The target is a LuxR C-terminal-related transcriptional regulator from Bacillaceae.

Target sequence: MKTFHDIENALRDYNWMVKEIQRLREELGIVNVSMTAKYGIESTLPKGNGTSNPVENEVISRERKQKTLNKFEKKVKFIEEHSVCIEDDRELTVLNCMLDGMSIVSISQHMGFSERKVYSIKDEIVNKMKKNAGNAEFAGIAG

Starting nanobody, numbered sequentially along the chain: QVQLQESGGGLVQPGGSLRLSCAASGTISDIRRAGWYRQAPGKERELVASIFWLDVTSYAESVEGRFTISRDNVKNTLYLQMNSLKPEDTAMYYCRDLSNLSWGQGTQVTVSS

Structure prediction before any mutation:
Amino acid sequence: MKTFHDIENALRDYNWMVKEIQRLREELGIVNVSMTAKYGIESTLPKGNGTSNPVENEVISRERKQKTLNKFEKKVKFIEEHSVCIEDDRELTVLNCMLDGMSIVSISQHMGFSERKVYSIKDEIVNKMKKNAGNAEFAGIAG
Amino acid sequence: QVQLQESGGGLVQPGGSLRLSCAASGTISDIRRAGWYRQAPGKERELVASIFWLDVTSYAESVEGRFTISRDNVKNTLYLQMNSLKPEDTAMYYCRDLSNLSWGQGTQVTVSS
């Protein structure tokens, strides 16, 4: 999450990642409840055919979901921590539209700007976030 | 659409504390970014504090260390705890879902001796 491209991609993916985080949290909560609710729920779990323990397979599946969740949460947190530096009204409007999952084309139609202008505003948002992340890393070392 | 209603404003002496509340008509945990703005007479509205979906918070320099934004998903409410209040904190305070850009009616905070 350090390059212009990484930040740009994360902004584009923010809305989808938030929805996926919600889905994974729900699945992991449901799985945790199922494992503590005992036998009836175990019968609905995926089962291995003689080479693996159904409980072990569920633990491995949950670990994979946890790793995915952690990856998306780190990206979303980076966006949230470093987008706070955006104060300009036009940039805030473009930012909020991107966080809502709008494409550059949709934002341009919404704001009445050319797509080129919206791309320019988006580039400035990304540059400011990248600079803020660099400054916060230095400030975090000091504080 | 989520509707937000502010409350908790009032008259307080310098150095005092107030807690503002912002009740949501929808589910507040679905709000990706929310915040408090204030508008003093003759000035533009300014962002005072914000809170993101993952509870990352941000504050204007003038209030950092004195104000705390928080969210209670059970009570479906956004809060602004204001401590060590100063006369320059006098303003109409607004809560807002920053993703949908909706405004509340505001609640007046007045700090005077």
């Amino acid at each position: 999450m350090k390059t212009f491209h990484d930040i740009e991609n994360a902004l584009r993916d923010y809305n989808w990642m938030v929805k996926e985080i919600q889905r994974l949290r729900e699945e992991l909560g449901i799985v945790n409840v199922s494992m503590t609710a005992k036998y009836g729920i175990e019968s609905t779990l995926p089962k291995g055919n003689g080479t693996s323990n159904p409980v072990e397979n569920e633990v491995i599946s949950r670990e994979r979901k946890q790793k995915t969740l952690n990856k998306f949460e780190k990206k979303v947190k980076f966006i949230e921590e470093h987008s706070v530096c955006i104060e300009d009204d036009r940039e805030l409007t473009v930012l909020n539209c991107m966080l809502d999952g709008m494409s550059i084309v949709s934002i341009s139609q919404h704001m009445g700007f050319s797509e080129r202008k919206v791309y320019s505003i988006k580039d400035e948002i990304v540059n400011k976030m990248k600079k803020n992340a660099g400054n916060a890393e230095f400030a975090g070392i000091a504080g | 659409q989520v509707q937000l209603q502010e409350s908790g404003g009032g008259l307080v002496q310098p150095g005092g504390s107030l807690r503002l509340s912002c009740a949501a008509s929808g589910t507040i945990s679905d709000i990706r970014r929310a915040g408090w703005y204030r508008q003093a007479p003759g000035k533009e509205r300014e962002l005072v504090a914000s809170i993101f979906w993952l509870d990352v918070t941000s504050y204007a320099e003038s209030v950092e260390g004195r104000f705390t934004i928080s969210r209670d998903n059970v009570k479906n409410t956004l809060y602004l705890q204001m401590n060590s209040l100063k006369p320059e904190d006098t303003a109409m305070y607004y809560c807002r879902d920053l993703s949908n850009l909706s405004w509340g009616q505001g609640t007046q905070v007045t700090v005077s001796s």

All structures and effects on binding are predictions, obtained by evaluating modelled interfaces rather than by measurement.

## Design 1

Phe52Ile with Ser99Gly ranks far worse than the starting design, the initial reference. In CDR2, Phe52 lies against target Glu80 and Val84, whereas Ser99 in CDR3 has no stable partner. The variant cannot be placed reliably. Isoleucine may cover this helical surface less well than a flat ring, although glycine could also loosen CDR3.

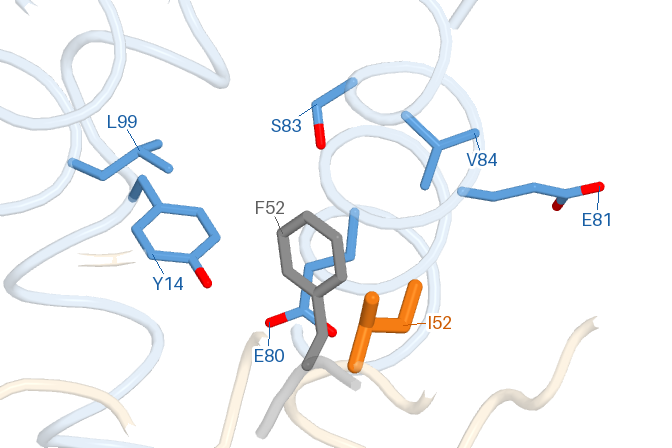
Phe52Ile near target Glu80, Val84 and Leu99, with the old side chain gray, the new one orange and target residues blue. Here and below, any dashes link polar atoms that lie close in one sampled model; only those that persist from model to model count as bonds in the text.

## Design 2

Arg32Leu with Trp53Asp is predicted to be neutral, and the reference stands. CDR1 position 32 gives up its contact with target Tyr14 and its salt bridge to Asp100. Asp53 leaves the tryptophan's site on target Val18, Ile21 and Gln22, meeting Tyr14 and approaching the like-charged Glu80. Binder Arg33, however, now reaches target Leu99 and pairs with Asp100, which may offset these losses.

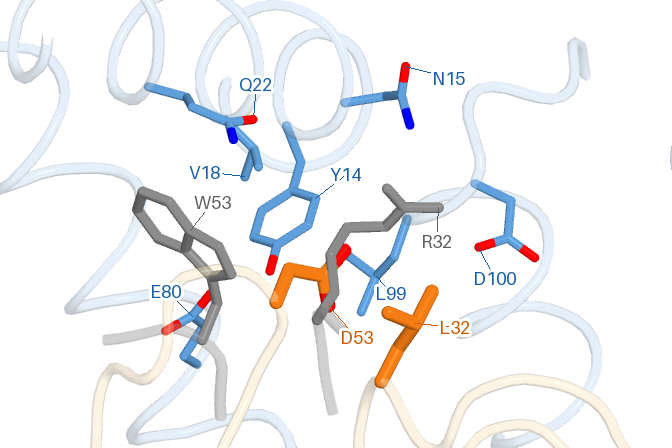
Trp53Asp and Arg32Leu with target Tyr14, Val18, Gln22, Glu80 and Asp100.

## Design 3

Arg33Tyr with Phe52Leu comes out far behind in the prediction. Arg33 of the reference only grazes target Ser83, Val84, Leu92, Leu95 and Asn96, and the variant has no dependable placement. Leucine preserves hydrophobicity at position 52 but not ring shape, while tyrosine removes a flexible cation beside an acidic target surface. Either could be responsible.

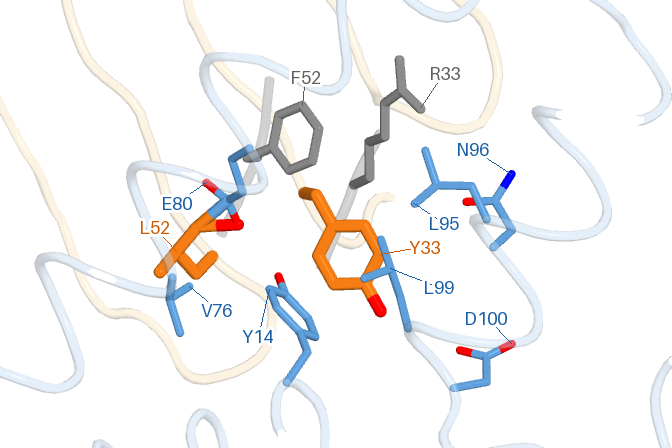
Arg33Tyr and Phe52Leu with target Glu80, Leu95, Asn96 and Leu99.

## Design 4

Arg33Tyr with Phe52Tyr is also far inferior by the score, and its binding mode is unresolved. Retaining a ring opposite target Glu80 and Val84 is therefore insufficient in this combination. The added hydroxyl may be hard to accommodate, or Tyr33, shared with the previous design, may account for both results.

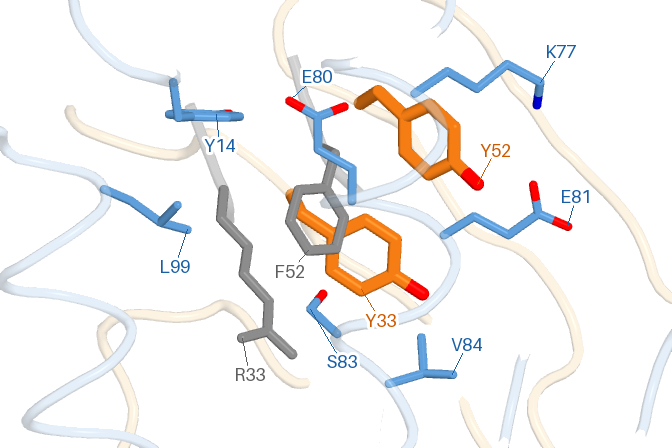
Phe52Tyr and Arg33Tyr with target Tyr14, Glu80, Ser83 and Val84.

## Design 5

Leu54Trp with Ser99Ala is far less likely to bind, by the model. Leu54 in CDR2 rests on target Val76 and Lys77, and its backbone hydrogen-bonds to Glu80. No credible arrangement emerges for the variant. A bulky indole could crowd this helix, though the loss of the serine hydroxyl cannot be excluded as a cause.

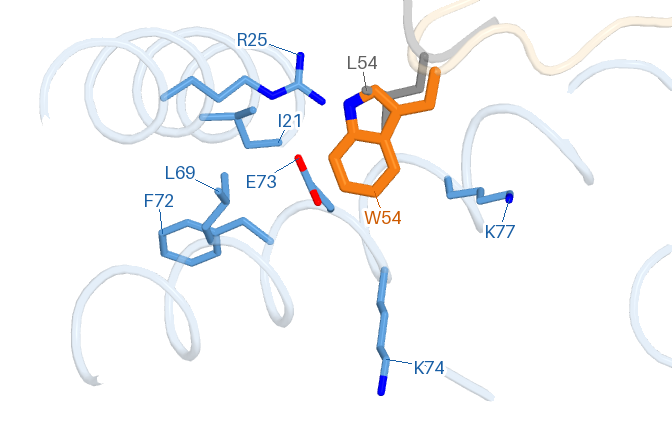
Leu54Trp, laid onto the reference pose, near target Ile21, Arg25, Glu73 and Lys77.

## Design 6

Arg32Phe with Val56Asn is predicted to be deleterious, and the complex is uncertain. Phenylalanine cannot form the salt bridge to target Asp100. Asparagine puts a polar amide where CDR2 Val56 contacts target Lys77, Glu80 and Glu81, whose hydrocarbon stems may suit a small nonpolar neighbour better.

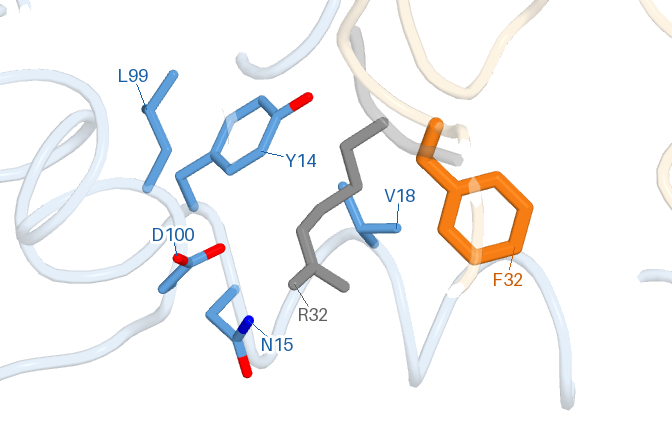
Arg32Phe with target Tyr14, Val18, Leu99 and Asp100.

## Design 7

Leu54Val with Leu101Asn ranks worse than the reference. The nanobody shifts: position 54 leaves target Val76, Lys77 and Glu80 for Val18 and Gln22, with a backbone hydrogen bond to Arg25. In CDR3, Asn101 meets target Leu92, whereas leucine only brushed Asn96. The shorter valine may be unable to hold the original seat.

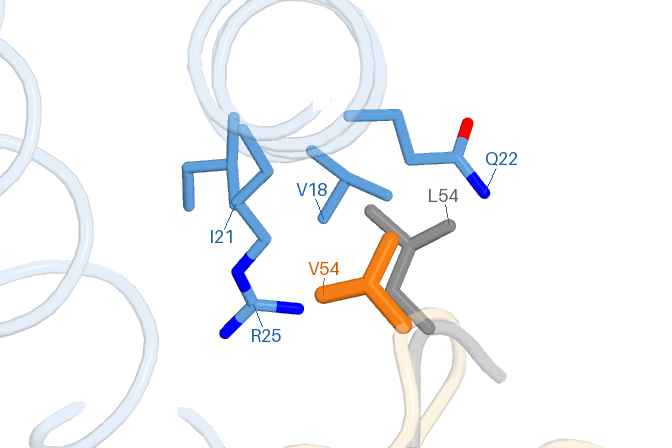
Leu54Val, with the old binder laid onto the new pose, beside target Val18, Ile21, Gln22 and Arg25.

## Design 8

The prediction puts Phe52His with Trp53Thr behind the reference. His52 retains target Glu80 but loses Val84. Thr53 hydrogen-bonds to target Tyr14 and, through its backbone, to Glu80, but abandons Val18, Ile21 and Gln22. The new polar bonds apparently do not repay the nonpolar surface left uncovered.

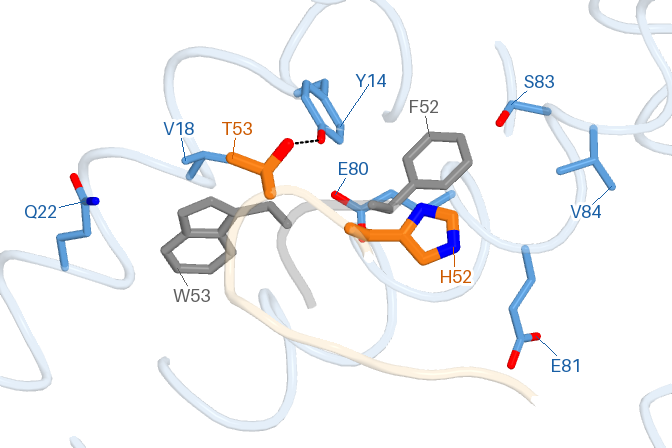
Trp53Thr and Phe52His with target Tyr14, Val18, Gln22, Glu80 and Val84.

## Design 9

Leu54Pro with Leu101Ile is predicted to be strongly deleterious, and the model settles on no placement. Proline lacks an amide hydrogen and restricts the backbone, so it could disrupt the bond from position 54 to target Glu80. The change at 101, a marginal contact, seems milder but is not tested alone.

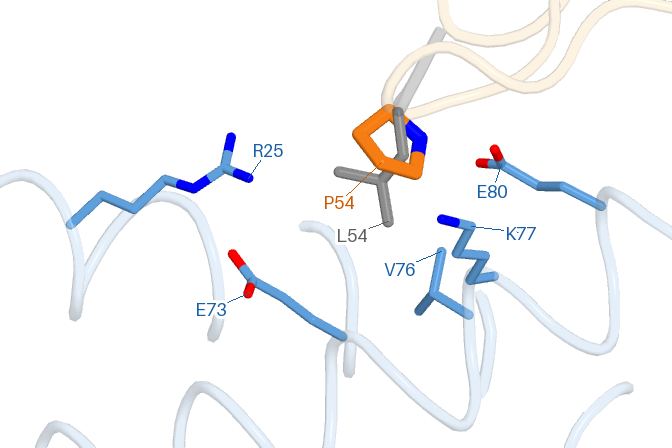
Leu54Pro, laid onto the reference pose, with target Val76, Lys77 and Glu80.

## Design 10

Arg32Ile with Ser58Gly ranks far better and becomes the reference. Ile32 forgoes the salt bridge and lies against target Tyr14, Val18, Leu99 and Asp100, a largely nonpolar patch. Gly58 in CDR2 keeps only a faint contact with target Val84. Binder Arg33, Leu47 and Phe52 gain contacts with target Asn96, Leu92 and Leu99, respectively, while Leu98 loses its backbone hydrogen bond to Asn96.

Hydrophobic burial at 32 and extra room at 58 may together permit a closer fit. Their contributions are not separable, and the earlier leucine and phenylalanine designs suggest that hydrophobicity at 32 is not enough by itself.

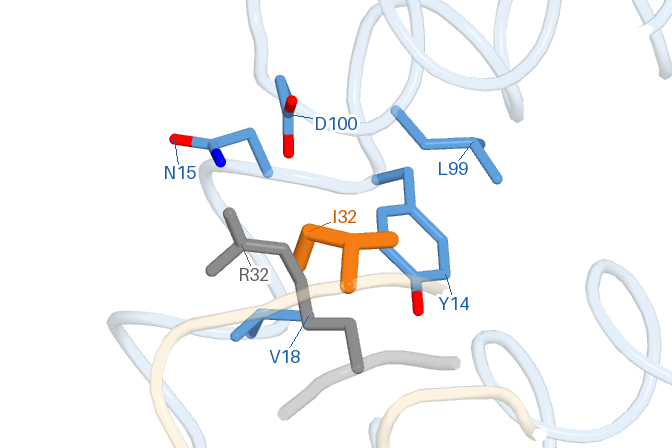
Arg32Ile with target Tyr14, Val18, Leu99 and Asp100.

## Design 11

Ile32Met with Leu98Met is predicted to be beneficial, and both substitutions are carried forward in the new reference. Met32 keeps the same target partners as isoleucine. Met98 in CDR3 retains target Asn96 and adds Leu92, which binder Leu47 no longer contacts. Flexible, unbranched side chains may conform better to these surfaces, but the contacts do not establish which substitution helps.

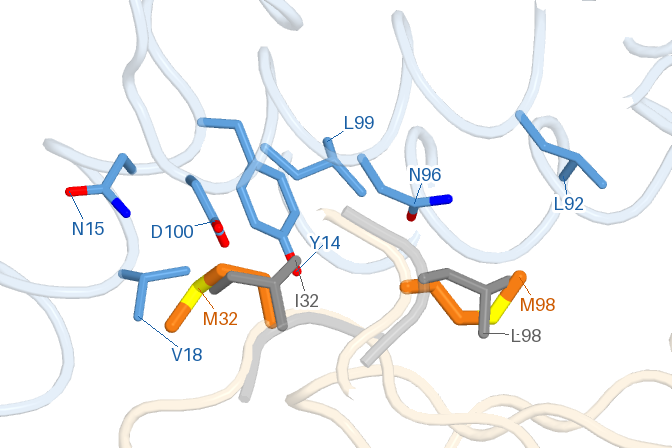
Ile32Met and Leu98Met with target Tyr14, Val18, Leu92, Asn96 and Leu99.

## Design 12

Met32Thr with Val56Arg falls far behind the new reference in the prediction, with no trustworthy complex. Threonine is shorter and more polar than the methionine spanning target Tyr14, Val18 and Leu99. Arginine might seem to complement target Glu80 and Glu81, but it is much larger than valine and would also neighbour Lys77.

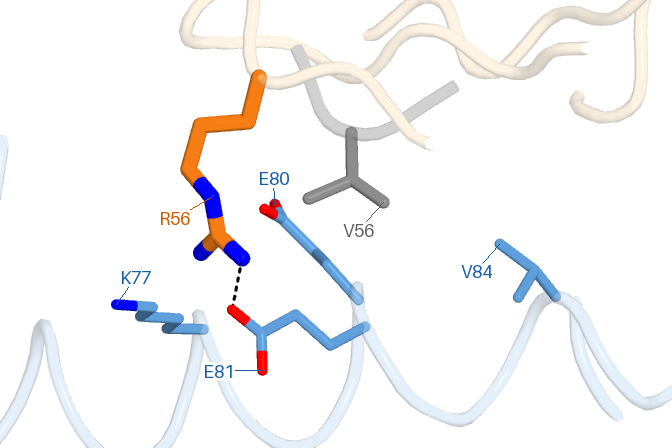
Val56Arg with target Lys77, Glu80, Glu81 and Val84.

## Design 13

Asp30Pro with Asp97Thr ranks about level with the reference and is not retained. Position 30 in CDR1 has no consistent partner in either form. Thr97 in CDR3 removes a negative charge near target Asp100, and binder Arg33 gains hydrogen bonds to target Asn96 and contact with Leu99. Met32, however, loses target Tyr14, Val18 and Leu99, so gains and losses plausibly cancel.

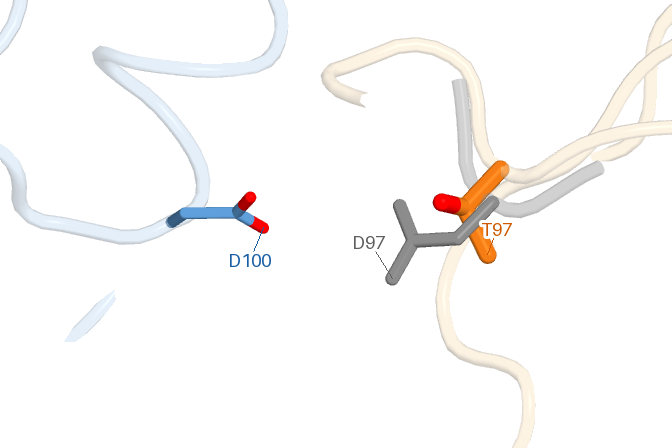
Asp97Thr beside target Asp100.

## Design 14

By the model, Arg33Trp with Leu54Asp is much less likely to bind, and its orientation is undetermined. Leu54 of the reference contacts target Glu73, Val76, Lys77 and Glu80, so aspartate would put a negative charge near two glutamates while sacrificing nonpolar contact. Tryptophan may also be too bulky where Arg33 meets target Asn96.

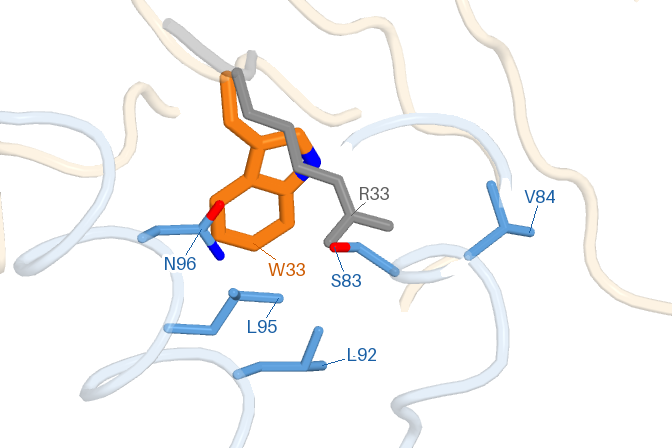
Arg33Trp, laid onto the reference pose, with target Val84, Leu92, Leu95 and Asn96.

## Design 15

Leu54Ile with Asp55Asn is far inferior by the score. Ile54 touches only target Glu80, losing Glu73, Val76, Lys77 and the backbone hydrogen bond. Asn55 loses the aspartate's slight contact with Glu80, and binder Val56 parts from target Lys77. Branching close to the backbone may unseat CDR2, consistent with the valine design, although Asn55 could contribute.

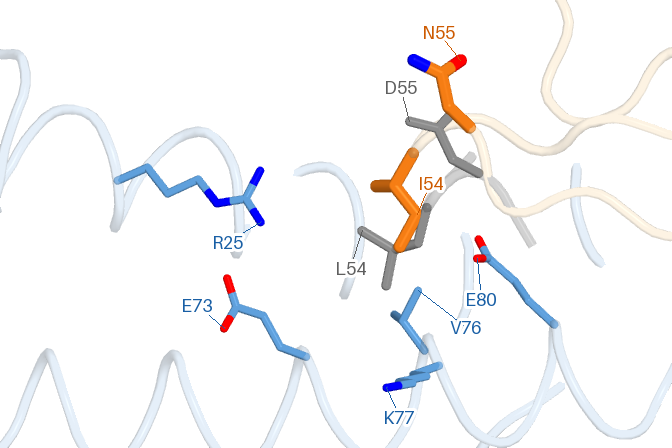
Leu54Ile and Asp55Asn with target Glu73, Val76, Lys77 and Glu80.

## Design 16

Phe52His with Ser99Thr ranks far worse and yields no reliable pose. Phe52 now spans target Glu80, Ser83, Val84 and Leu99, a site that may disfavor a polar ring. Binder Ser99 contacts target Asn96 and Cys97 and hydrogen-bonds to Asp100 and, through the backbone, to His110. Threonine's extra methyl could disturb this network.

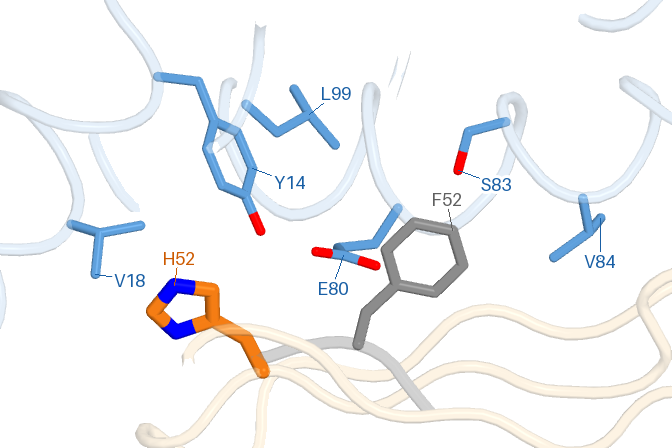
Phe52His with target Glu80, Ser83, Val84 and Leu99.

## Design 17

Arg33Leu with Leu101Tyr comes out behind in the prediction. Leu33 keeps target Asn96 and adds a backbone hydrogen bond to it, while position 101 moves from target His110 to Met111. Binder Asp97 no longer lies near target Asp100, but Ser99 loses its Cys97 contact and its hydrogen bond to Asp100. A displaced CDR3 may explain the decline.

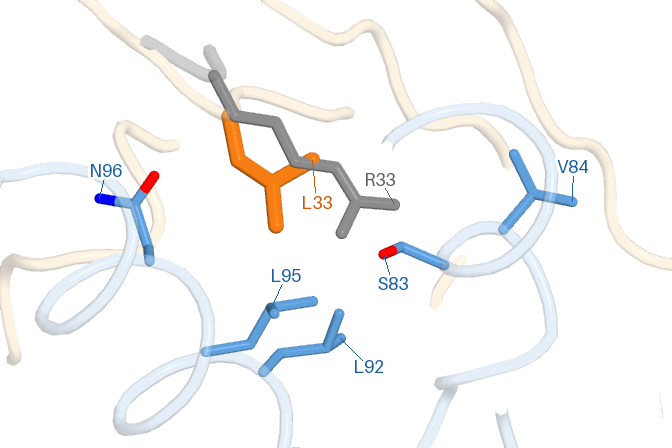
Arg33Leu with target Val84, Leu92, Leu95 and Asn96.

## Design 18

Phe52Arg with Val56Met is predicted to be strongly deleterious, leaving the binding mode unclear. Despite the nearby target Glu80, arginine would bring a charge against nonpolar Val84 and Leu99. Methionine may overfill the space that valine occupies beside target Lys77, Glu80 and Glu81.

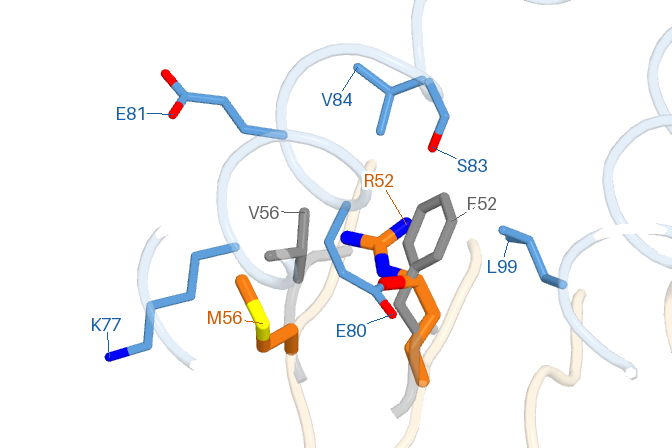
Phe52Arg and Val56Met with target Lys77, Glu80, Glu81, Val84 and Leu99.

## What the predictions favor

Design 11 is the best overall. It carries Arg32Met, Ser58Gly and Leu98Met, ranks far better than the start, and has a confidently modelled interface.

Final sequence: QVQLQESGGGLVQPGGSLRLSCAASGTISDIMRAGWYRQAPGKERELVASIFWLDVTGYAESVEGRFTISRDNVKNTLYLQMNSLKPEDTAMYYCRDMSNLSWGQGTQVTVSS

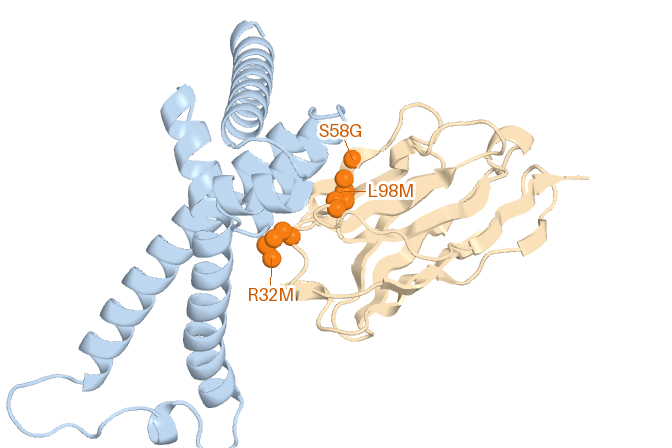
The final complex, with the target pale blue, the binder pale orange and side chains that differ from the start as orange spheres.

Because substitutions come in pairs, preferences at single positions are inferences. The predictions favor nonpolar coverage of the target's helices: methionine or isoleucine at binder position 32 against Tyr14, Val18 and Leu99, accompanied by Gly58, and methionine at 98 against Leu92 and Asn96.

In CDR2, they favor the ring of Phe52 over target Val84 and Leu99, Leu54 along Val76 and Lys77 with its backbone bond to Glu80, and compact Val56. Trp53 covers target Val18, Ile21 and Gln22, although one design replaces it without predicted loss. Arg33, Ser99 and Leu101 are also best kept, with the small serine hydrogen-bonding to target Asp100.

Designs rank worse whenever Phe52 or Leu54 is replaced, even conservatively, and with aromatic residues at 33 or larger or polar residues at 56. The target's acidic residues appear to be a poor reason to add charge: the predictions favor well-fitted nonpolar side chains, supported by a few hydrogen bonds.